# Editing a nanobody against a DUF6968 domain-containing protein

The target was a DUF6968 domain-containing protein: MPGSRFLSGSDAMIILTHRLRLQSPQGERAIEIAIHQPEPDDRCWTCAYSIGWPDRTRKSQAYGLDALQALVMALQKIGSEIYTSDHHRSGSLRAEGDERGYGFPVPQGLKDMVIGSDADLV

The starting nanobody, numbered sequentially like the target, was: QVQLVESGGGSVQAGGSLRLSCVASGDTLSLQIVGWFRQAPGKEREGVAALGTGDGTTYYADSVKGRFTVSLDNAKNTVYLQMNSLKPEDTALYYCAADLVFFPRVFFSKRYDYWGQGTQVTVSA

Here is the predicted structure of the unmutated complex.
């Protein structure tokens, strides 16, 4: 299947980590999110990330014309993955601490889904 | 998860038209861009057209501008590629692809997360 693969961002340095908490029948579990240093990729930039879901680690990447844009797009893509996940829809997923919201921006089409302080990341 | 299924390929004489469909299923609300790519025998895959699902903005490769039109039917979760004035050079396996974020100005050069299996278009002289 062309274009469909796990891109391991493990070759690039992790520059940011973020943790969410997931309530499940087996108890509370940490969900680790890692974001890797943007790197040149042909005539653009790529930014890889991973989300440590309980059943498998999701790995993917976003792109941009420069490193900053690639990072911004990766943050939005992570936000999209969180807000469209079953874990968000079931109410099982929480940020660490008292903060409502997950700390990630979302693409324009998903802004109506955001909760808590994520509304401030417009 | 998202699945993409293309249809509408076939054989046509030069100057003719075909309409390709890409039906998305699964978690389709997360999709922010849908693109059409093609690969001719012995050549690298290339981007053809793309559509941002939020604002409906469309993008086209220079080789197809004015001949191809991409559009979205939200009610059917279907993206169409209308191909007019077809040329033998348009003969290829056409793929639908989609991703969870919109990639400004790089939408043809990079790998999307989700791909269909492709539909063949053959244009005879």
């Amino acid at each position: 299947m062309p274009g469909s693969r796990f891109l391991s961002g493990s070759d690039a340095m992790i520059i940011l980590t973020h943790r969410l908490r997931l309530q499940s029948p087996q108890g509370e579990r940490a969900i680790e999110i890692a974001i890797h240093q943007p790197e040149p990729d042909d005539r653009c930039w790529t930014c890889a990330y991973s989300i440590g879901w309980p059943d498998r680690t999701r790995k993917s990447q976003a792109y941009g014309l420069d490193a900053l844009q690639a990072l911004v797009m990766a943050l939005q893509k992570i936000g999209s993955e969180i807000y469209t996940s079953d874990h968000h829809r079931s109410g099982s997923l929480r940020a660490e601490g008292d903060e409502r919201g997950y700390g990630f921006p979302v693409p324009q089409g998903l802004k109506d889904m955001v909760i808590g302080s994520d509304a401030d990341l417009v | 998860q998202v699945q993409l299924v293309e249809s509408g390929g076939g054989s046509v004489q030069a100057g003719g038209s075909l309409r390709l469909s890409c039906v998305a299923s699964g978690d389709t609300l997360s999709l922010q861009i849908v693109g059409w790519f093609r690969q001719a025998p012995g050549k690298e895959r290339e981007g053809v057209a793309a559509l941002g699902t939020g604002d409906g903005t469309t993008y086209y490769a220079d080789s197809v501008k004015g001949r191809f039109t991409v559009s979205l039917d939200n009610a059917k979760n279907t993206v169409y590629l209308q191909m007019n004035s077809l040329k033998p050079e348009d003969t290829a396996l056409y793929y639908c692809a989609a991703d969870l974020v919109f990639f400004p100005r790089v939408f043809f050069s990079k790998r999307y997360d989700y791909w269909g299996q492709g539909t063949q278009v053959t244009v005879s002289a």

All structures and outcomes described here were predicted by a model, and none was measured in an experiment.

## The CDR3 loop

The first mutant had tyrosine in place of Lys110, which formed a salt bridge with target Asp41 and rested against target Cys44 and Tyr63. It scored level with the starting design, which remained the parent, meaning the best design so far. The tyrosine met target Ala62 and Tyr63, and binder Phe103 reached target Met73, so new packing may have offset the lost salt bridge.

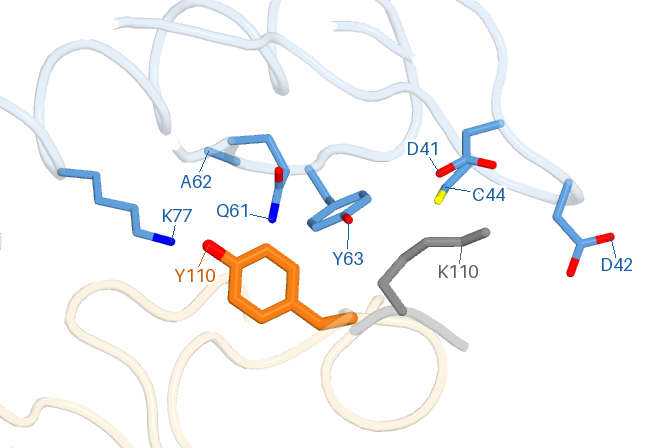
Tyrosine (orange) in place of Lys110 (gray), with target residues including Asp41, Ala62 and Tyr63 in blue. Each close-up shows one of several predicted models, with close polar atoms joined by dashes; some don't hold up in repeat predictions, and the text doesn't count them.

Next came aspartate in place of Leu100, which lay against target Lys77 and Glu81. This scored far below the parent. The model could not settle on a pose, perhaps because the edit removed nonpolar packing and brought a negative charge near Glu81.

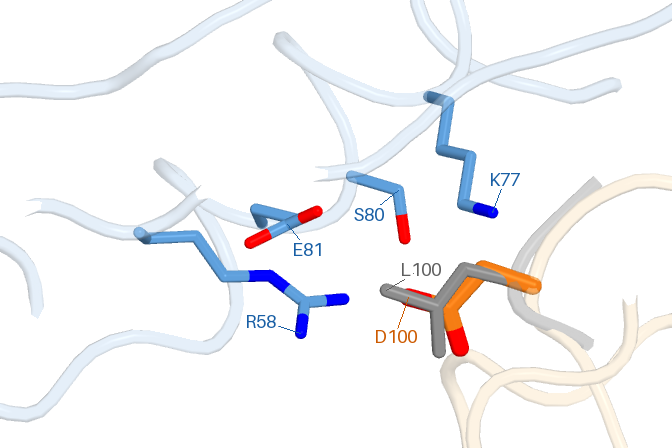
Aspartate in place of Leu100, with target Lys77, Ser80 and Glu81.

Leucine in place of Asp99 changed a salt-bridge partner of target Lys77. The mutant fell far below the parent. No reliable pose emerged, which suggested that the charge pair helped to position the loop.

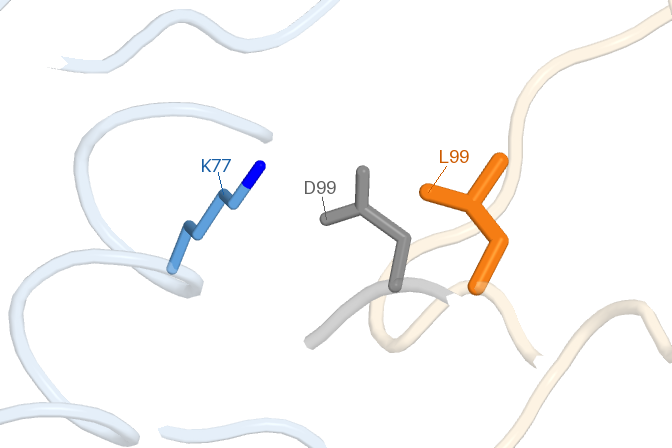
Leucine in place of Asp99, with target Lys77.

Binder Asp113 formed salt bridges with target Arg58 and Lys77 and a hydrogen bond with target Ser60. With leucine in its place, the design scored far below the parent. Its placement was again uncertain, probably because a hydrocarbon side chain could supply none of those polar interactions.

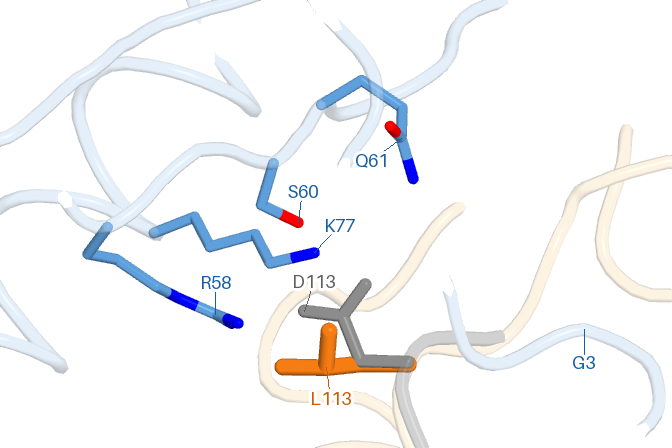
Leucine in place of Asp113, laid onto the parent's pose, with target Arg58, Ser60 and Lys77.

## CDR1 and its CDR3 neighbours

In CDR1, alanine went in place of Ser30, which touched target Thr84. This mutant scored above the parent and replaced it. Alanine kept the same contact, so the reason was not obvious, though a small nonpolar group may have suited the threonine's methyl better than a hydroxyl did.

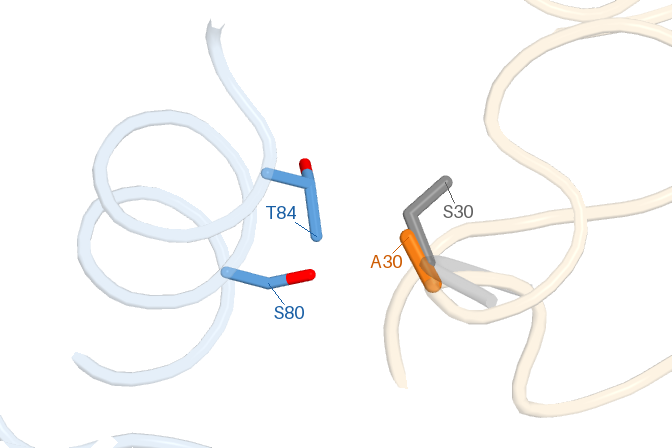
Alanine in place of Ser30, with target Ser80 and Thr84.

The next mutant paired serine in place of Ala30, beside target Thr84, with phenylalanine in place of Leu100, beside target Lys77 and Glu81. It scored far below the parent, and no dependable pose was found. Since the starting design had docked with Ser30, the likelier culprit was phenylalanine, whose ring may have been too bulky.

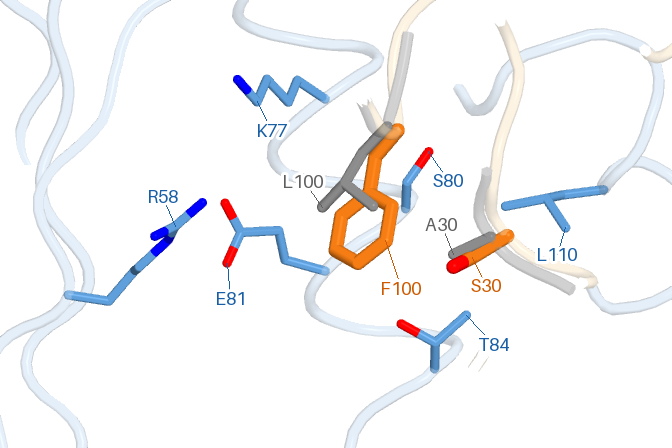
Phenylalanine in place of Leu100 and serine in place of Ala30, with target Lys77, Glu81 and Thr84.

Tyrosine was then tried in place of Gln32, which sat against target Pro107. The design scored far above the parent and was carried forward. The tyrosine itself held no consistent contact, but the pose shifted: binder Leu31 met target Leu110, Val101 gained packing with target Gln76, and Leu100 moved from target Lys77 to Ser80. The benefit may therefore have come indirectly, from reseating the loops.

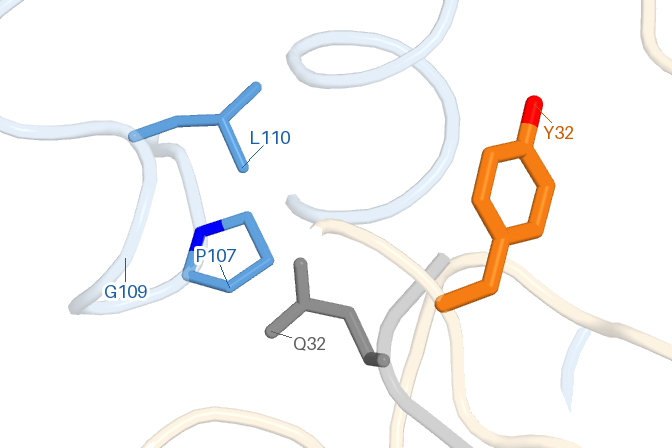
Tyrosine in place of Gln32, with target Pro107, Gly109 and Leu110.

Two edits followed together: isoleucine in place of Leu29, which had no stable target contact, and glycine in place of Arg111, which leaned on target Tyr63. Scoring above the parent, this mutant became the new one. Ile29 only grazed target Thr84 and Leu110, as Gly111 did Tyr63. Binder Ala30 regained target Thr84, Leu100 returned from target Ser80 to Lys77, and Leu31 left target Leu110. This repacking may have helped, but neither edit could be credited alone.

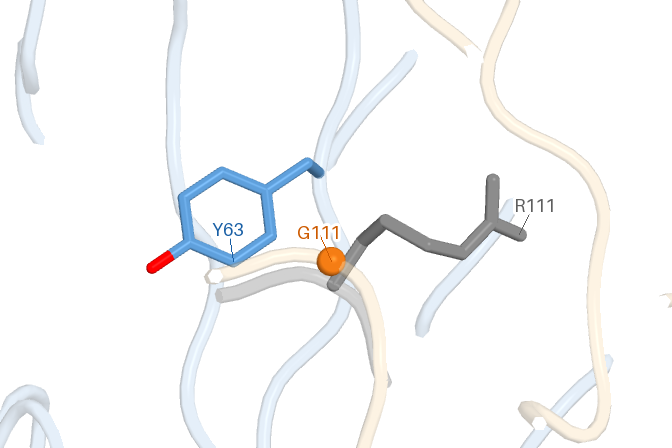
Glycine in place of Arg111, with target Tyr63.

## Around target Tyr63 and Arg58

Binder Phe103 nestled among target Cys44, Tyr63, Gly64 and Leu65, while Tyr114 hydrogen-bonded to target Arg58. Tyrosine in place of Phe103, together with arginine in place of Tyr114, scored far below the parent. In a shifted pose, Tyr103 touched target Tyr63 and Met73, Arg114 merely brushed target Arg5, and binder Pro104 lost target Leu65. The added hydroxyl may have fitted poorly, or the lost hydrogen bond may have mattered more.

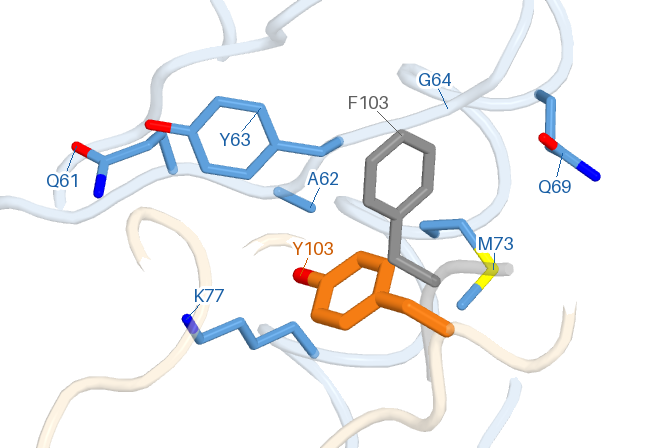
Tyrosine in place of Phe103, with target Tyr63, Gly64 and Met73.

Glutamate in place of Asp113 lengthened the acid that held target Arg58, Lys77 and Ser60, close to the like charge of target Glu81. The result scored below the parent. Those interactions all survived, but packing changed elsewhere: despite some new contacts, binder Ala30, Leu100 and Val101 lost target Thr84, Lys77 and Met73, respectively. The extra methylene probably nudged the interface out of register.

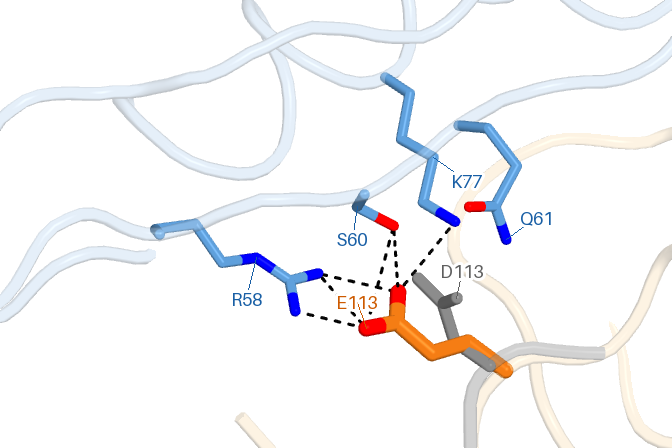
Glutamate in place of Asp113, with target Arg58, Ser60 and Lys77.

Another mutant carried aspartate in place of Lys110, the partner of target Asp41, and glycine in place of Asp113, the partner of target Arg58 and Lys77. It landed far below the parent. Neither new residue formed a salt bridge, and binder Phe108 and Tyr114 lost target Asp42 and Arg58, respectively. The earlier single edits pointed to Asp113 as the costlier loss, although reversing the charge at 110 could also have hurt.

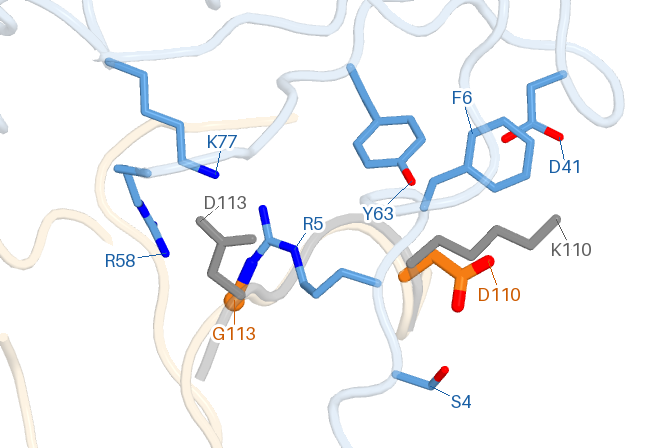
Aspartate in place of Lys110 and glycine in place of Asp113, with target Asp41, Arg58 and Lys77.

Isoleucine in place of Asp99, which paired with target Lys77, was combined with glutamate in place of Arg105, which hydrogen-bonded to the backbone of target Asp42. The pair scored far below the parent. The pose moved, Ile99 found no lasting contact, Glu105 only skimmed target Leu65, and binder Leu100 slid from target Lys77 and Glu81 to Ser80 and Thr84. As with leucine at 99, the missing salt bridge was a plausible cause, though the other edit may have contributed.

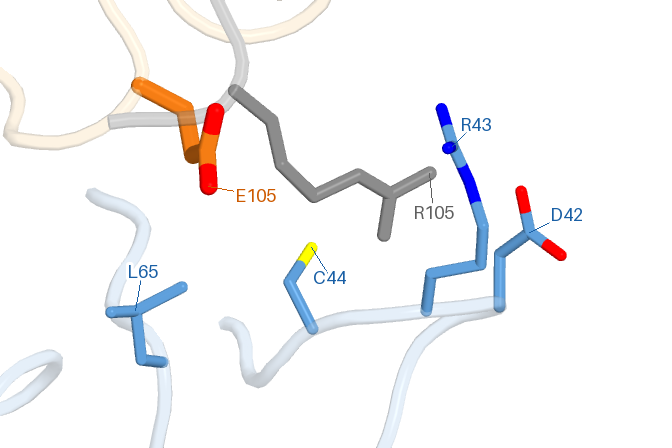
Glutamate in place of Arg105, with target Asp42 and Leu65.

Binder Phe108 covered target Asp42, Cys44 and Tyr63. Tryptophan went in its place, along with arginine in place of Tyr114, the hydrogen-bond partner of target Arg58. This design came in far below the parent. Tryptophan kept the same neighbours, whereas Arg114 set a positive charge near Arg58. Repulsion and the lost hydrogen bond seemed the likelier explanation, but arginine was never tested alone.

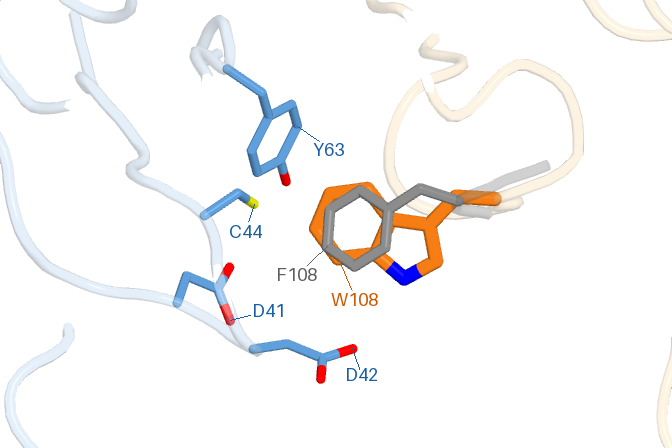
Tryptophan in place of Phe108, with target Asp42, Cys44 and Tyr63.

## Along the target helix and Pro107

In the parent, Tyr32 now rested on target Pro107, and Leu100 on target Lys77 and Glu81. A mutant with arginine in place of Tyr32 and proline in place of Leu100 scored below it. Arginine still reached Pro107, but proline kept only Lys77, and binder Tyr114 lost its bond to target Arg58. Proline's short, rigid ring may have distorted CDR3, though losing the aromatic ring at 32 could also have counted.

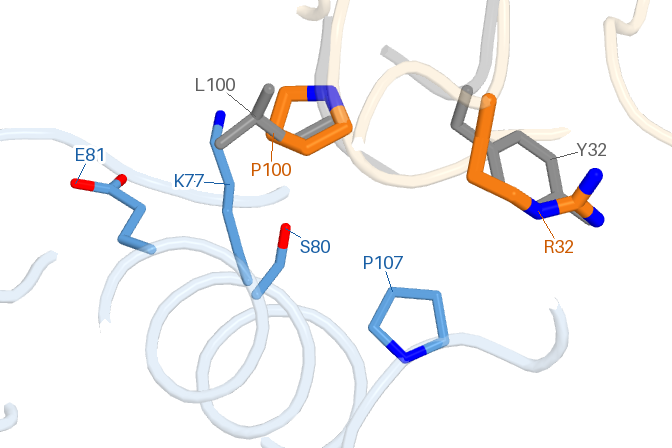
Proline in place of Leu100 and arginine in place of Tyr32, with target Lys77, Glu81 and Pro107.

Threonine in place of Ala30 revisited the contact with target Thr84. It scored below the parent. The contacts were unchanged and offered no explanation, but with serine also trailing alanine, the site appeared to prefer a small side chain without a hydroxyl.

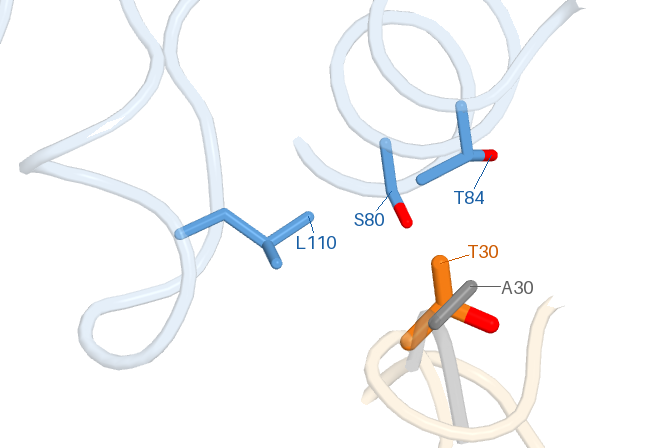
Threonine in place of Ala30, with target Ser80, Thr84 and Leu110.

## The target loops at Asp42 and Leu65

Proline in place of Arg105, which bonded to the target's Asp42 backbone, came with leucine in place of Phe108, which touched target Asp42, Cys44 and Tyr63. Together they scored far below the parent. Proline made no regular contact, leucine retained only Tyr63, and binder Phe103 lost target Cys44, Gly64 and Leu65. These binder residues seemed to support one another, so that changing two dislodged a third.

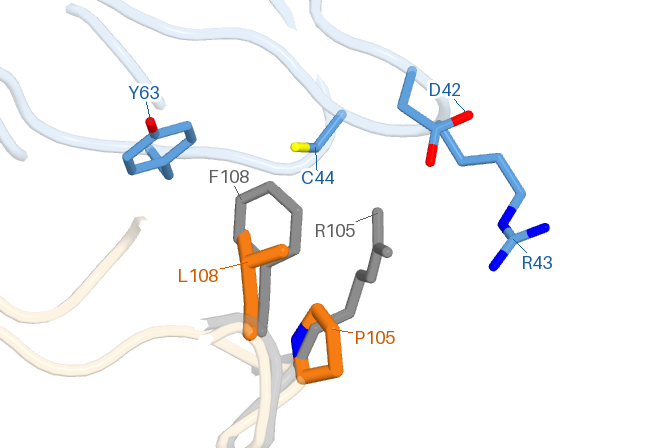
Leucine in place of Phe108 and proline in place of Arg105, with target Asp42, Cys44 and Tyr63.

Glutamate went in place of Pro104, which lay against target Leu65. The mutant scored about even with the parent and was not kept. Glutamate preserved that contact and hydrogen-bonded to target Gln69, while binder Arg105 also reached Leu65. These gains may have been balanced by the loss of proline's rigidity.

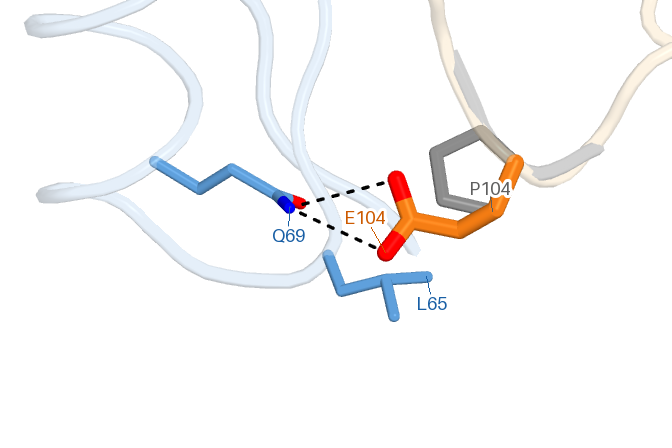
Glutamate in place of Pro104, with target Leu65 and Gln69.

## The whole interface

The best design carried isoleucine in place of Leu29, alanine in place of Ser30, tyrosine in place of Gln32 and glycine in place of Arg111. It scored far above the start, with a confidently predicted interface.

Its sequence was: QVQLVESGGGSVQAGGSLRLSCVASGDTIALYIVGWFRQAPGKEREGVAALGTGDGTTYYADSVKGRFTVSLDNAKNTVYLQMNSLKPEDTALYYCAADLVFFPRVFFSKGYDYWGQGTQVTVSA

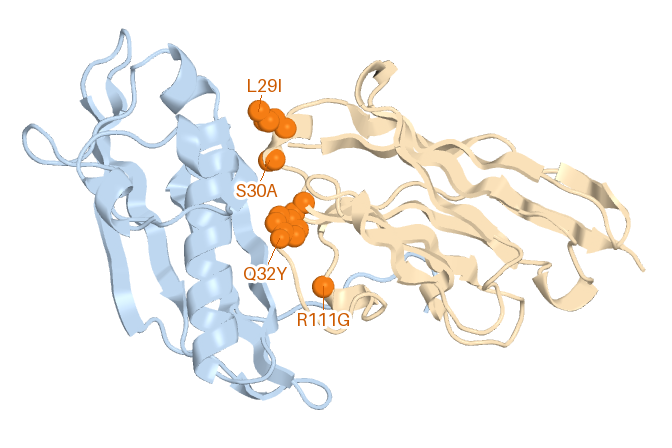
The final complex, with the target pale blue, the binder pale orange and the side chains that differ from the start as orange spheres.

The predictions favored a binder that met target Lys77 and Arg58 with aspartates at 99 and 113; even glutamate was a poorer fit at 113. At binder position 100, leucine was preferred to aspartate or phenylalanine. Phe103 and Phe108 around target Tyr63, and the hydrogen bonds from binder Arg105 and Tyr114, also looked worth keeping, although that evidence came from paired edits.

In CDR1, the predictions favored alanine at 30 against target Thr84 and tyrosine at 32 near target Pro107. CDR3 tolerated glutamate at 104 and tyrosine at 110 without a gain. The changes to avoid were nonpolar replacements for the two aspartates, a hydroxyl-bearing side chain at 30 and, probably, a positive charge beside target Arg58.